Researcher: The target is a ubiquitin-like domain-containing protein from Myrtoideae: MAAPITSIGTERIDVRVRGQDDRILYFKINRTARLSRLFNIYCERRQLDVQTVQFLYEGNRITGNQTPQALGLEDGAELCAFVHQTGGGRQQHGHPISR
The starting antibody Fv is: VH: EVQLVESGGGLVQPGGSLRLSCAASGFTLSDYEMHWVRQAPGKGLEWVAATVPFAGVTTYADSVKGRFTISADTSKNTAYLQMNSLRAEDTAVYYCARRSLDVDDERPYWGQGTLVTVSS VL: DIQMTQSPSSLSASVGDRVTITCRASQSVSSWLAWYQQKPGKAPKLLIYSASTLQSGVPSRFSGSRSGTDFTLTISSLQPEDFATYYCQQYLDPWTFGQGTKVEIK

Folding the sequences together gives this model.
Amino acid sequence: MAAPITSIGTERIDVRVRGQDDRILYFKINRTARLSRLFNIYCERRQLDVQTVQFLYEGNRITGNQTPQALGLEDGAELCAFVHQTGGGRQQHGHPISR
Amino acid sequence: EVQLVESGGGLVQPGGSLRLSCAASGFTLSDYEMHWVRQAPGKGLEWVAATVPFAGVTTYADSVKGRFTISADTSKNTAYLQMNSLRAEDTAVYYCARRSLDVDDERPYWGQGTLVTVSS
Amino acid sequence: DIQMTQSPSSLSASVGDRVTITCRASQSVSSWLAWYQQKPGKAPKLLIYSASTLQSGVPSRFSGSRSGTDFTLTISSLQPEDFATYYCQQYLDPWTFGQGTKVEIK
Repeated sequence: MAAPITSIGTERIDVRVRGQDDRILYFKINRTARLSRLFNIYCERRQLDVQTVQFLYEGNRITGNQTPQALGLEDGAELCAFVHQTGGGRQQHGHPISR
Repeated sequence: EVQLVESGGGLVQPGGSLRLSCAASGFTLSDYEMHWVRQAPGKGLEWVAATVPFAGVTTYADSVKGRFTISADTSKNTAYLQMNSLRAEDTAVYYCARRSLDVDDERPYWGQGTLVTVSS
Repeated sequence: DIQMTQSPSSLSASVGDRVTITCRASQSVSSWLAWYQQKPGKAPKLLIYSASTLQSGVPSRFSGSRSGTDFTLTISSLQPEDFATYYCQQYLDPWTFGQGTKVEIK
């Protein structure tokens, strides 16, 4: 049974974001809010430049213009955060995230 | 109405133990980060510990690590601070605070504090 | 940990004065900065959050601003009830506080 997806700003889901170091941060976000709000806050808390970080859901790249509703995120969804890296060994951004 | 009510403060000798409680009402504790912050008499504010109750994640200031344990009982909507091996420098008013996990409202909300005095 | 350096540690002012208190963060805290007023024997009272957003019920003579890692609390016309100690706080991880500024009557 699905709740109305177009609901006003009171319908929130739990989302967790796992970094490359396996540290997890926990958030609540409205299903209709743009994910950029979550991405920015995650990066602020991890002291990362948001422009250097890729976010994945179930292995697929997601973007800040998408919403939980559009992606079909369910309560308790897990996202992964990775620093941009080129496959050819060329690095264009300065902050390593290794641990 | 949202409330955080700290209790369990009192006078204790050095090396003793004390457990503080932070009873929450008006919200579900497991939806928030819970924090303890302390203030020594005439001094500034110092963060002590935090937990995300539903995930069991805890973090501590270096000054209390190994001596203090933050926990929560979601069935009682209450957070705790177990303080062991107390020292005179732990004398302070201890505040409970919450931070929403909500990306839209992360402002801290504070209780009124409970006094802990560590003295011979 | 992010260090918050608050200045001045104290100041003397008269009713009607414009008062400015500053905090500098040792690294970026974005806008995650709060200002508190504290009177003796009381819990800190939230004045400003998100660097510049006035908390409900706080007089409009209080304002906050940000320039990079520098944050300012301003009281545009000091009132008798504003004599207190003020703290800044960054609320990323872990929380850290400025050392406080005591505002006293001249």
How does it sit?

Modeller: All structures and binding outcomes here are computed predictions, not measurements. Numbering is sequential along each chain, and residues without a chain label are the target's.

Along the target's strands, heavy-chain V52, F54, A55 and L101 surround Y26, while heavy-chain D31 pairs with K28. Heavy-chain V103 lies between strand and helix. Light-chain W32 and L92 rest on the helix, where R45 pairs with heavy-chain E33 and light-chain D93. This is our baseline, and replacements carry forward only when a candidate improves on it.

Researcher: Is heavy-chain V103->P with light-chain D93->G likely to hurt the interaction?

Modeller: Yes, it likely hurts badly. The valine contacted F27, I29, L38 and I41, with a backbone hydrogen bond to K28, and the aspartate paired with R45. Proline lacks a backbone NH and glycine has no charge, so either could matter, but no reliable pose emerges.

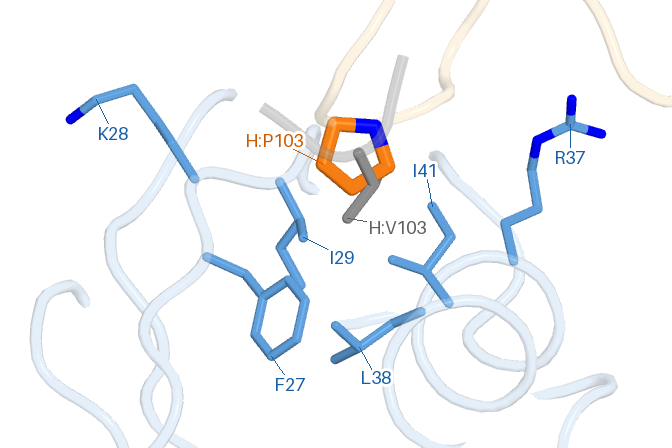
Heavy-chain V103->P, old side chain gray and new orange, with target F27, K28, I29, L38 and I41 in blue. Only one of the repeated predictions is pictured each time, with dashes for its possible hydrogen bonds; some don't hold up in repeat predictions, and the text doesn't count them.

Researcher: What is expected from heavy-chain D31->W and E33->A with light-chain L92->Y?

Modeller: Binding is likely far weaker than the baseline's. The acids that paired with K28 and R45 disappear, and a larger ring replaces the leucine against E44 and R45. The binder's placement becomes uncertain, and these effects cannot be separated.

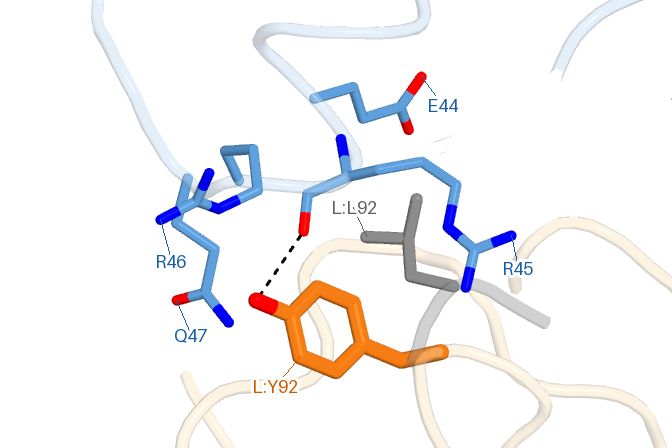
Light-chain L92->Y with target E44, R45, R46 and Q47.

Researcher: Do heavy-chain L29->F and R99->V damage the interface?

Modeller: Yes, binding likely suffers greatly, leaving no dependable pose. The leucine had no stable target contact, and the arginine sat near the similarly charged R45. Removing that repulsion might seem helpful, so the contacts don't explain this.

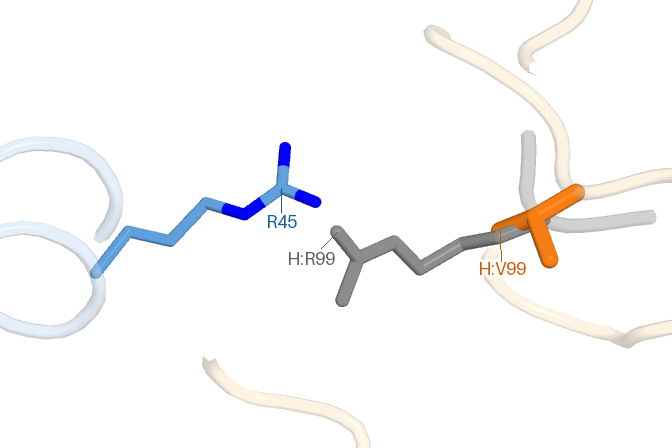
Heavy-chain R99->V with target R45.

Researcher: True or false: heavy-chain E33->Y, L101->F and D104->L together loosen binding.

Modeller: True, predicted binding is far weaker, and the pose is unresolved. Salt bridges to R45 and R37 are removed, while the side chain against Y26 and F27 grows. No single replacement can be blamed.

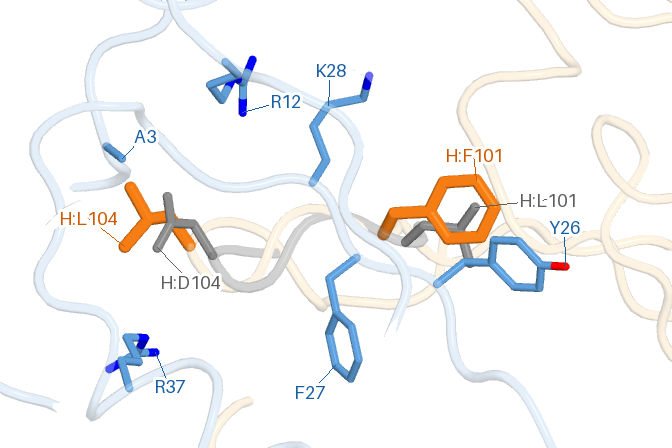
Heavy-chain L101->F and D104->L with target Y26, F27, K28 and R37.

Researcher: Would heavy-chain D104->L with light-chain S30->A hurt?

Modeller: No, the interaction probably stays about the same. Leucine lies against R37 in place of the salt bridge, and alanine touches E44 without serine's hydrogen bond. Neither polar contact seems essential, and some neighbouring packing on I29 and E44 also goes. The baseline stands.

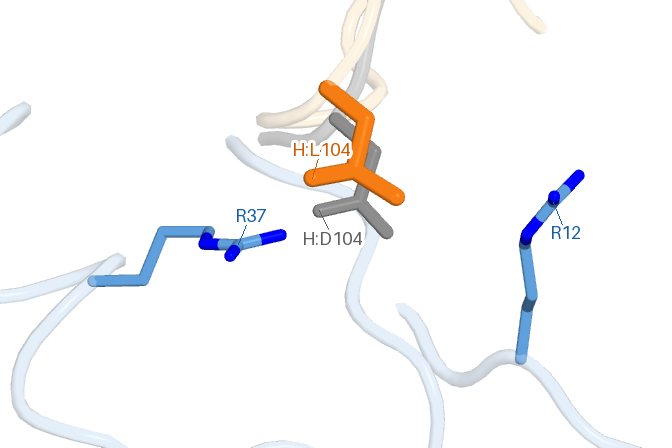
Heavy-chain D104->L with target R12 and R37.

Researcher: Give the expected outcome of light-chain L92->Y alone.

Modeller: Binding is likely severely impaired. Leucine fitted against E44 and R45, whereas tyrosine yields no trustworthy placement, suggesting that its ring is too bulky for this patch of helix. This replacement could by itself account for the earlier candidate containing it.

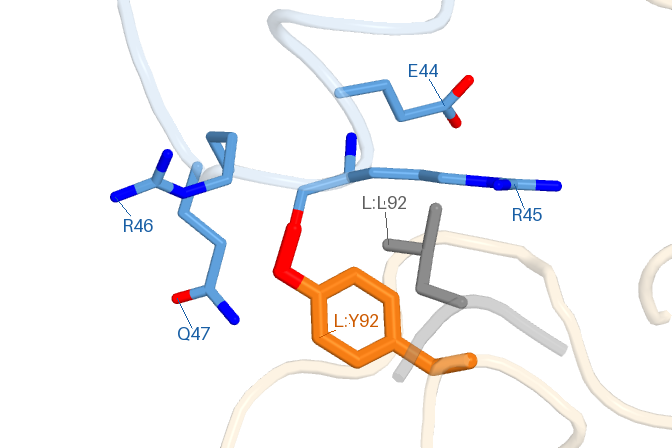
Light-chain L92->Y with target E44, R45, R46 and Q47.

Researcher: Does heavy-chain V57->D damage the interface?

Modeller: No, it likely benefits binding. Valine only grazed Y26, but aspartate rests against it and forms a hydrogen bond, plausibly because a carboxylate suits the tyrosine hydroxyl. Heavy-chain V103 also gains contact with R37. This becomes the baseline.

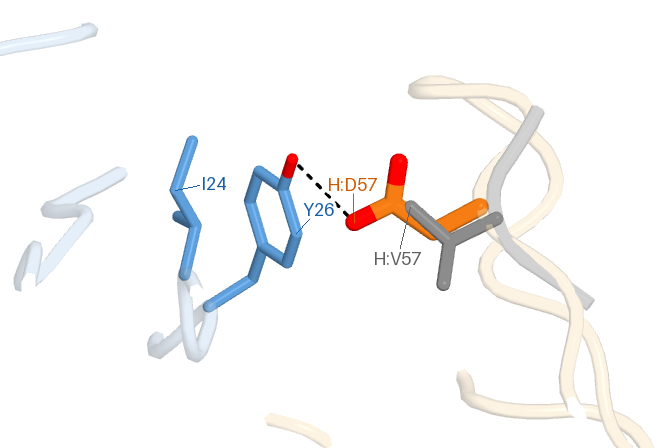
Heavy-chain V57->D with target I24 and Y26.

Researcher: True or false: heavy-chain F54->I with L101->T binds less tightly than that baseline.

Modeller: True, it is predicted to bind less tightly. Both still touch Y26, and threonine keeps the F27 contact and backbone bond to K28. However, heavy-chain D57 loses its hold on Y26, so the smaller side chains may cost something indirectly.

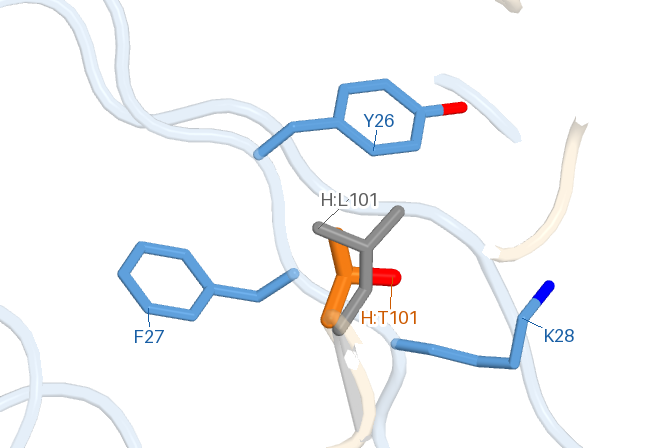
Heavy-chain L101->T with target Y26, F27 and K28.

Researcher: Is heavy-chain A55->K likely to hurt?

Modeller: Yes, it likely does. Lysine preserves alanine's contact with Y26 but brings a positive charge near R16, making repulsion a reasonable explanation.

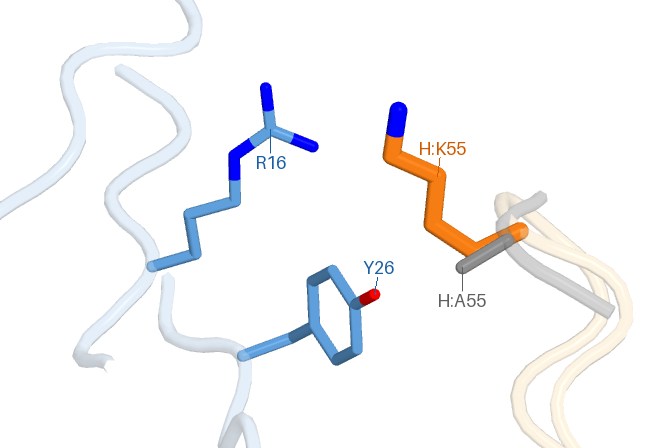
Heavy-chain A55->K with target R16 and Y26.

Researcher: How should heavy-chain D31->T compare with the baseline?

Modeller: Binding is likely much weaker. Aspartate lay against K28 in a salt bridge, while neutral threonine hardly reaches it. The pose shifts, and heavy-chain V103 loses its packing against R37, suggesting that the charge pair helps position the whole binder.

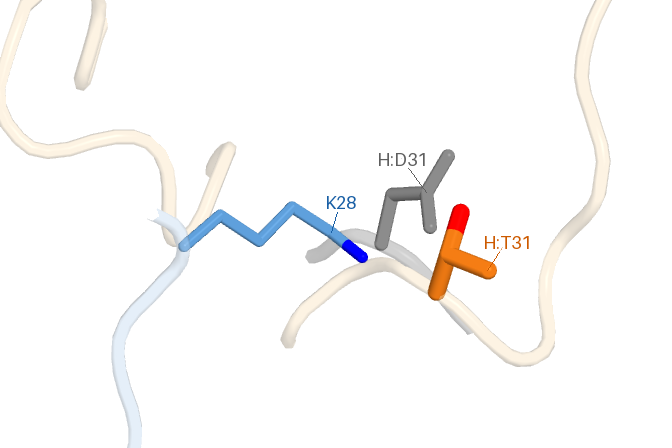
Heavy-chain D31->T with target K28.

Researcher: Does heavy-chain A55->N with light-chain S28->E and D93->F damage the interface?

Modeller: Yes, binding likely suffers heavily. The alanine touched Y26, the serine had no lasting contact, and the aspartate paired with R45. Losing that pair is a plausible cause, but it is not isolated, and the new contacts are too uncertain to read.

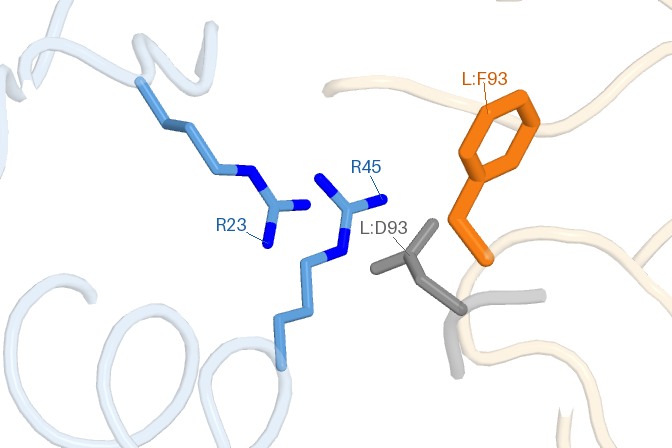
Light-chain D93->F with target R23 and R45.

Researcher: True or false: heavy-chain L101->Y with light-chain S28->E and S30->R weakens binding.

Modeller: True, modelled binding is weaker. Tyrosine keeps leucine's contacts and adds packing against K28, and glutamate just brushes Q47. Arginine touches E44 without serine's hydrogen bond, but that bond seemed dispensable earlier, so the cause is unclear.

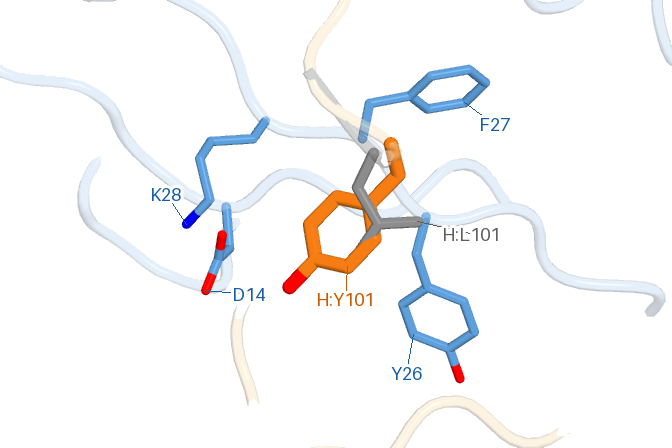
Heavy-chain L101->Y with target D14, Y26, F27 and K28.

Researcher: Would heavy-chain L101->R and D104->N hurt the interaction?

Modeller: No, they are predicted to help, and both join the baseline. Arginine's long chain preserves leucine's strand contacts while its charged tip forms a salt bridge with D14, perhaps outweighing its closeness to positive K28. Asparagine only skims R37, as the aspartate did by this stage. The contacts point toward arginine, though neither replacement is isolated.

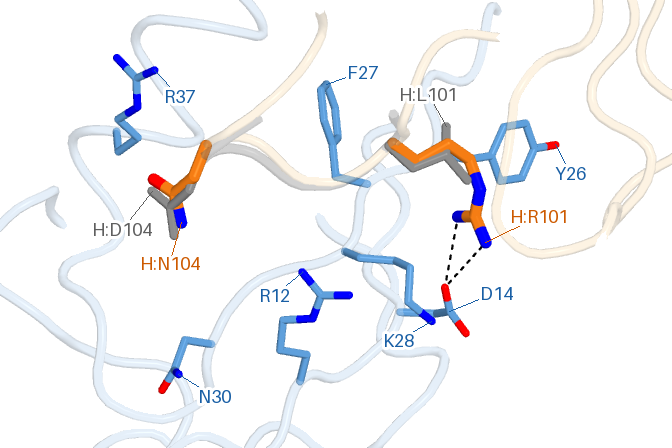
Heavy-chain L101->R and D104->N with target D14, Y26, F27, K28 and R37.

Researcher: What is expected from heavy-chain D31->F, R99->K and V103->L?

Modeller: Binding is likely greatly impaired. Phenylalanine touches K28 without the salt bridge, and lysine keeps a positive charge near R45. Leucine retains valine's packing but loses the backbone bond to K28. Although light-chain D93 gains a salt bridge with R23, the looser hold on K28 may dominate, echoing heavy-chain D31->T.

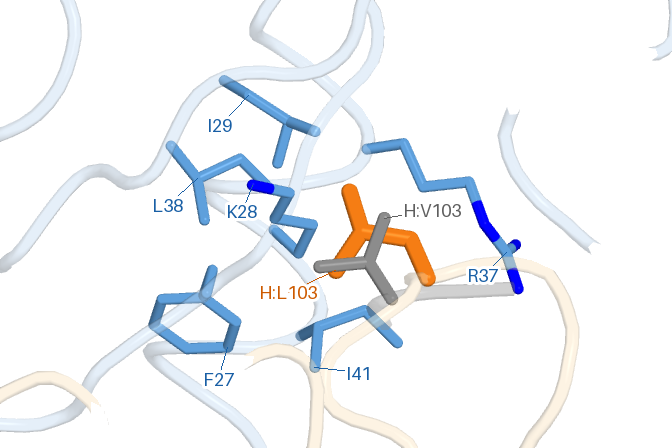
Heavy-chain V103->L with target F27, K28, I29, R37, L38 and I41.

Researcher: Do heavy-chain V52->L, V103->Y and E106->H damage the interface?

Modeller: Yes, binding likely suffers severely. Leucine still meets Y26, but heavy-chain D57 lets go of it. Tyrosine loses valine's F27 contact and hydrogen bond to R37, and histidine loses glutamate's faint touch on I41. Crowding from the larger side chains is a possible cause.

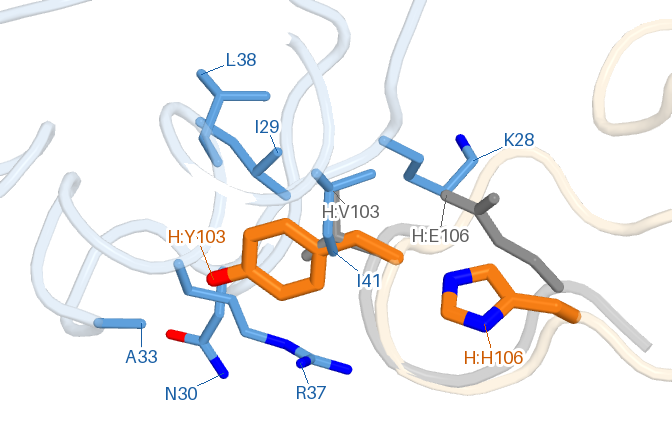
Heavy-chain V103->Y and E106->H with target K28, I29, R37, L38 and I41.

Researcher: True or false: heavy-chain R99->K with light-chain L92->G binds less tightly.

Modeller: True, by a wide predicted margin. Lysine stays near R45, but glycine gives up leucine's packing against E44 and R45. Light-chain S30 and D93 lose their bonds to those residues, and heavy-chain V103 leaves L38. The leucine may brace this region, though lysine could contribute to the loss.

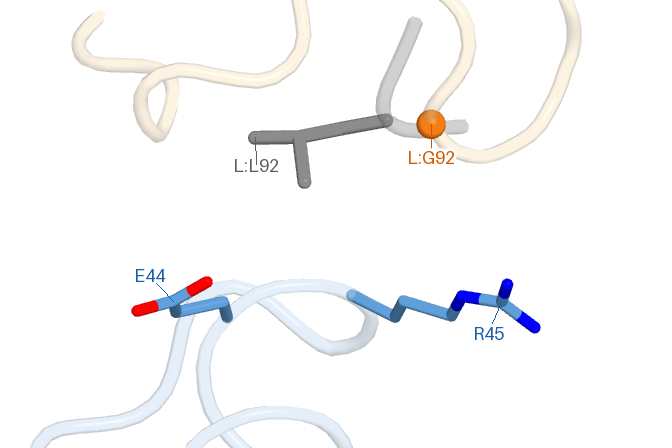
Light-chain L92->G with target E44 and R45.

Researcher: Are heavy-chain T58->F and R99->S likely to hurt?

Modeller: Yes, they likely hurt badly, and no convincing pose remains. The threonine had no consistent contact, and the arginine faced a like charge at R45, so contacts offer little explanation. The arginine might support the binder's own loop shape.

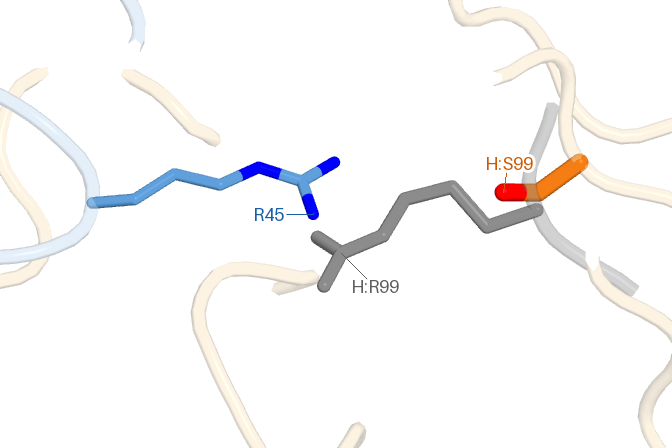
Heavy-chain R99->S with target R45.

Researcher: Give the expected outcome of heavy-chain F54->I with light-chain Q27->M and P94->L.

Modeller: Binding is likely improved, and all three are kept. Isoleucine gives up phenylalanine's Y26 contact and grazes D14, methionine trades glutamine's hydrogen bond to Q47 for packing, and leucine, like proline, makes no stable contact. Light-chain S28 and L92 gain backbone hydrogen bonds to Q47 and R45, respectively, and light-chain D93 pairs with R23. Meanwhile, heavy-chain V103 leaves F27 and I29, and light-chain S30 loses its E44 bond. The light-chain loops may settle more favorably, but no replacement earns sole credit.

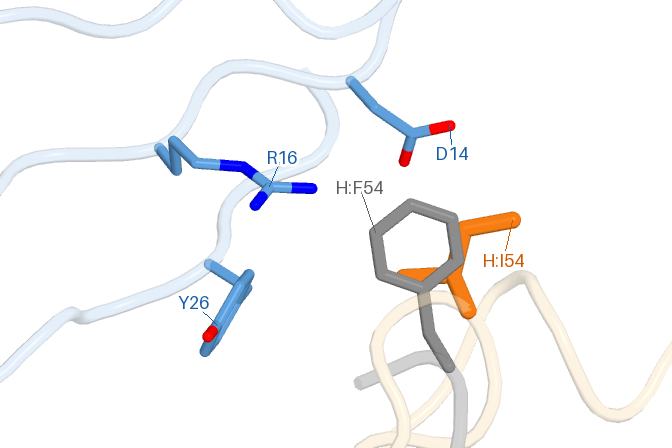
Heavy-chain F54->I with target D14, R16 and Y26.

Researcher: Which design comes out best overall?

Modeller: The one carrying heavy-chain F54->I, V57->D, L101->R and D104->N with light-chain Q27->M and P94->L. It is predicted to bind far better than the start, with a confidently modelled interface: VH: EVQLVESGGGLVQPGGSLRLSCAASGFTLSDYEMHWVRQAPGKGLEWVAATVPIAGDTTYADSVKGRFTISADTSKNTAYLQMNSLRAEDTAVYYCARRSRDVNDERPYWGQGTLVTVSS VL: DIQMTQSPSSLSASVGDRVTITCRASMSVSSWLAWYQQKPGKAPKLLIYSASTLQSGVPSRFSGSRSGTDFTLTISSLQPEDFATYYCQQYLDLWTFGQGTKVEIK

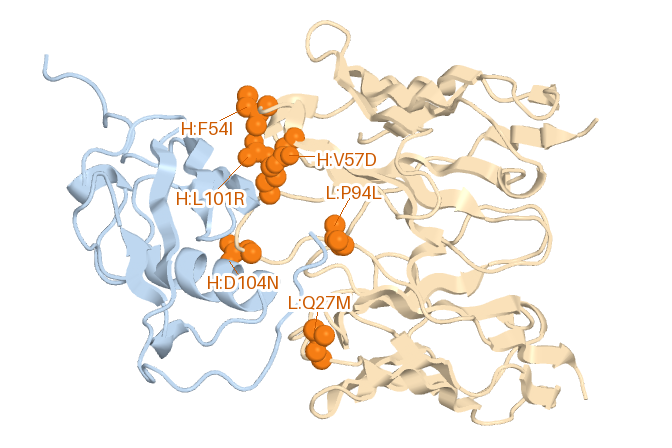
The final complex, target pale blue and binder pale orange, with side chains that differ from the start as orange spheres.

Researcher: What does this target want from a binder?

Modeller: Along the strands, the predictions favor an acid at heavy-chain 31 for K28 and a hydrogen-bond acceptor at heavy-chain 57 for Y26, each supported by a single replacement. Arginine at heavy-chain 101 appears to suit both strand packing and D14. Against the helix, they favor compact valine at heavy-chain 103 and leucine at light-chain 92, with acids retained at heavy-chain 33 and light-chain 93 near R45 and R23.

They disfavor a positive charge at heavy-chain 55, beside R16, and tyrosine at light-chain 92. Glycine there, or replacing heavy-chain R99 or V103, also looks risky, although that evidence comes only from combined replacements.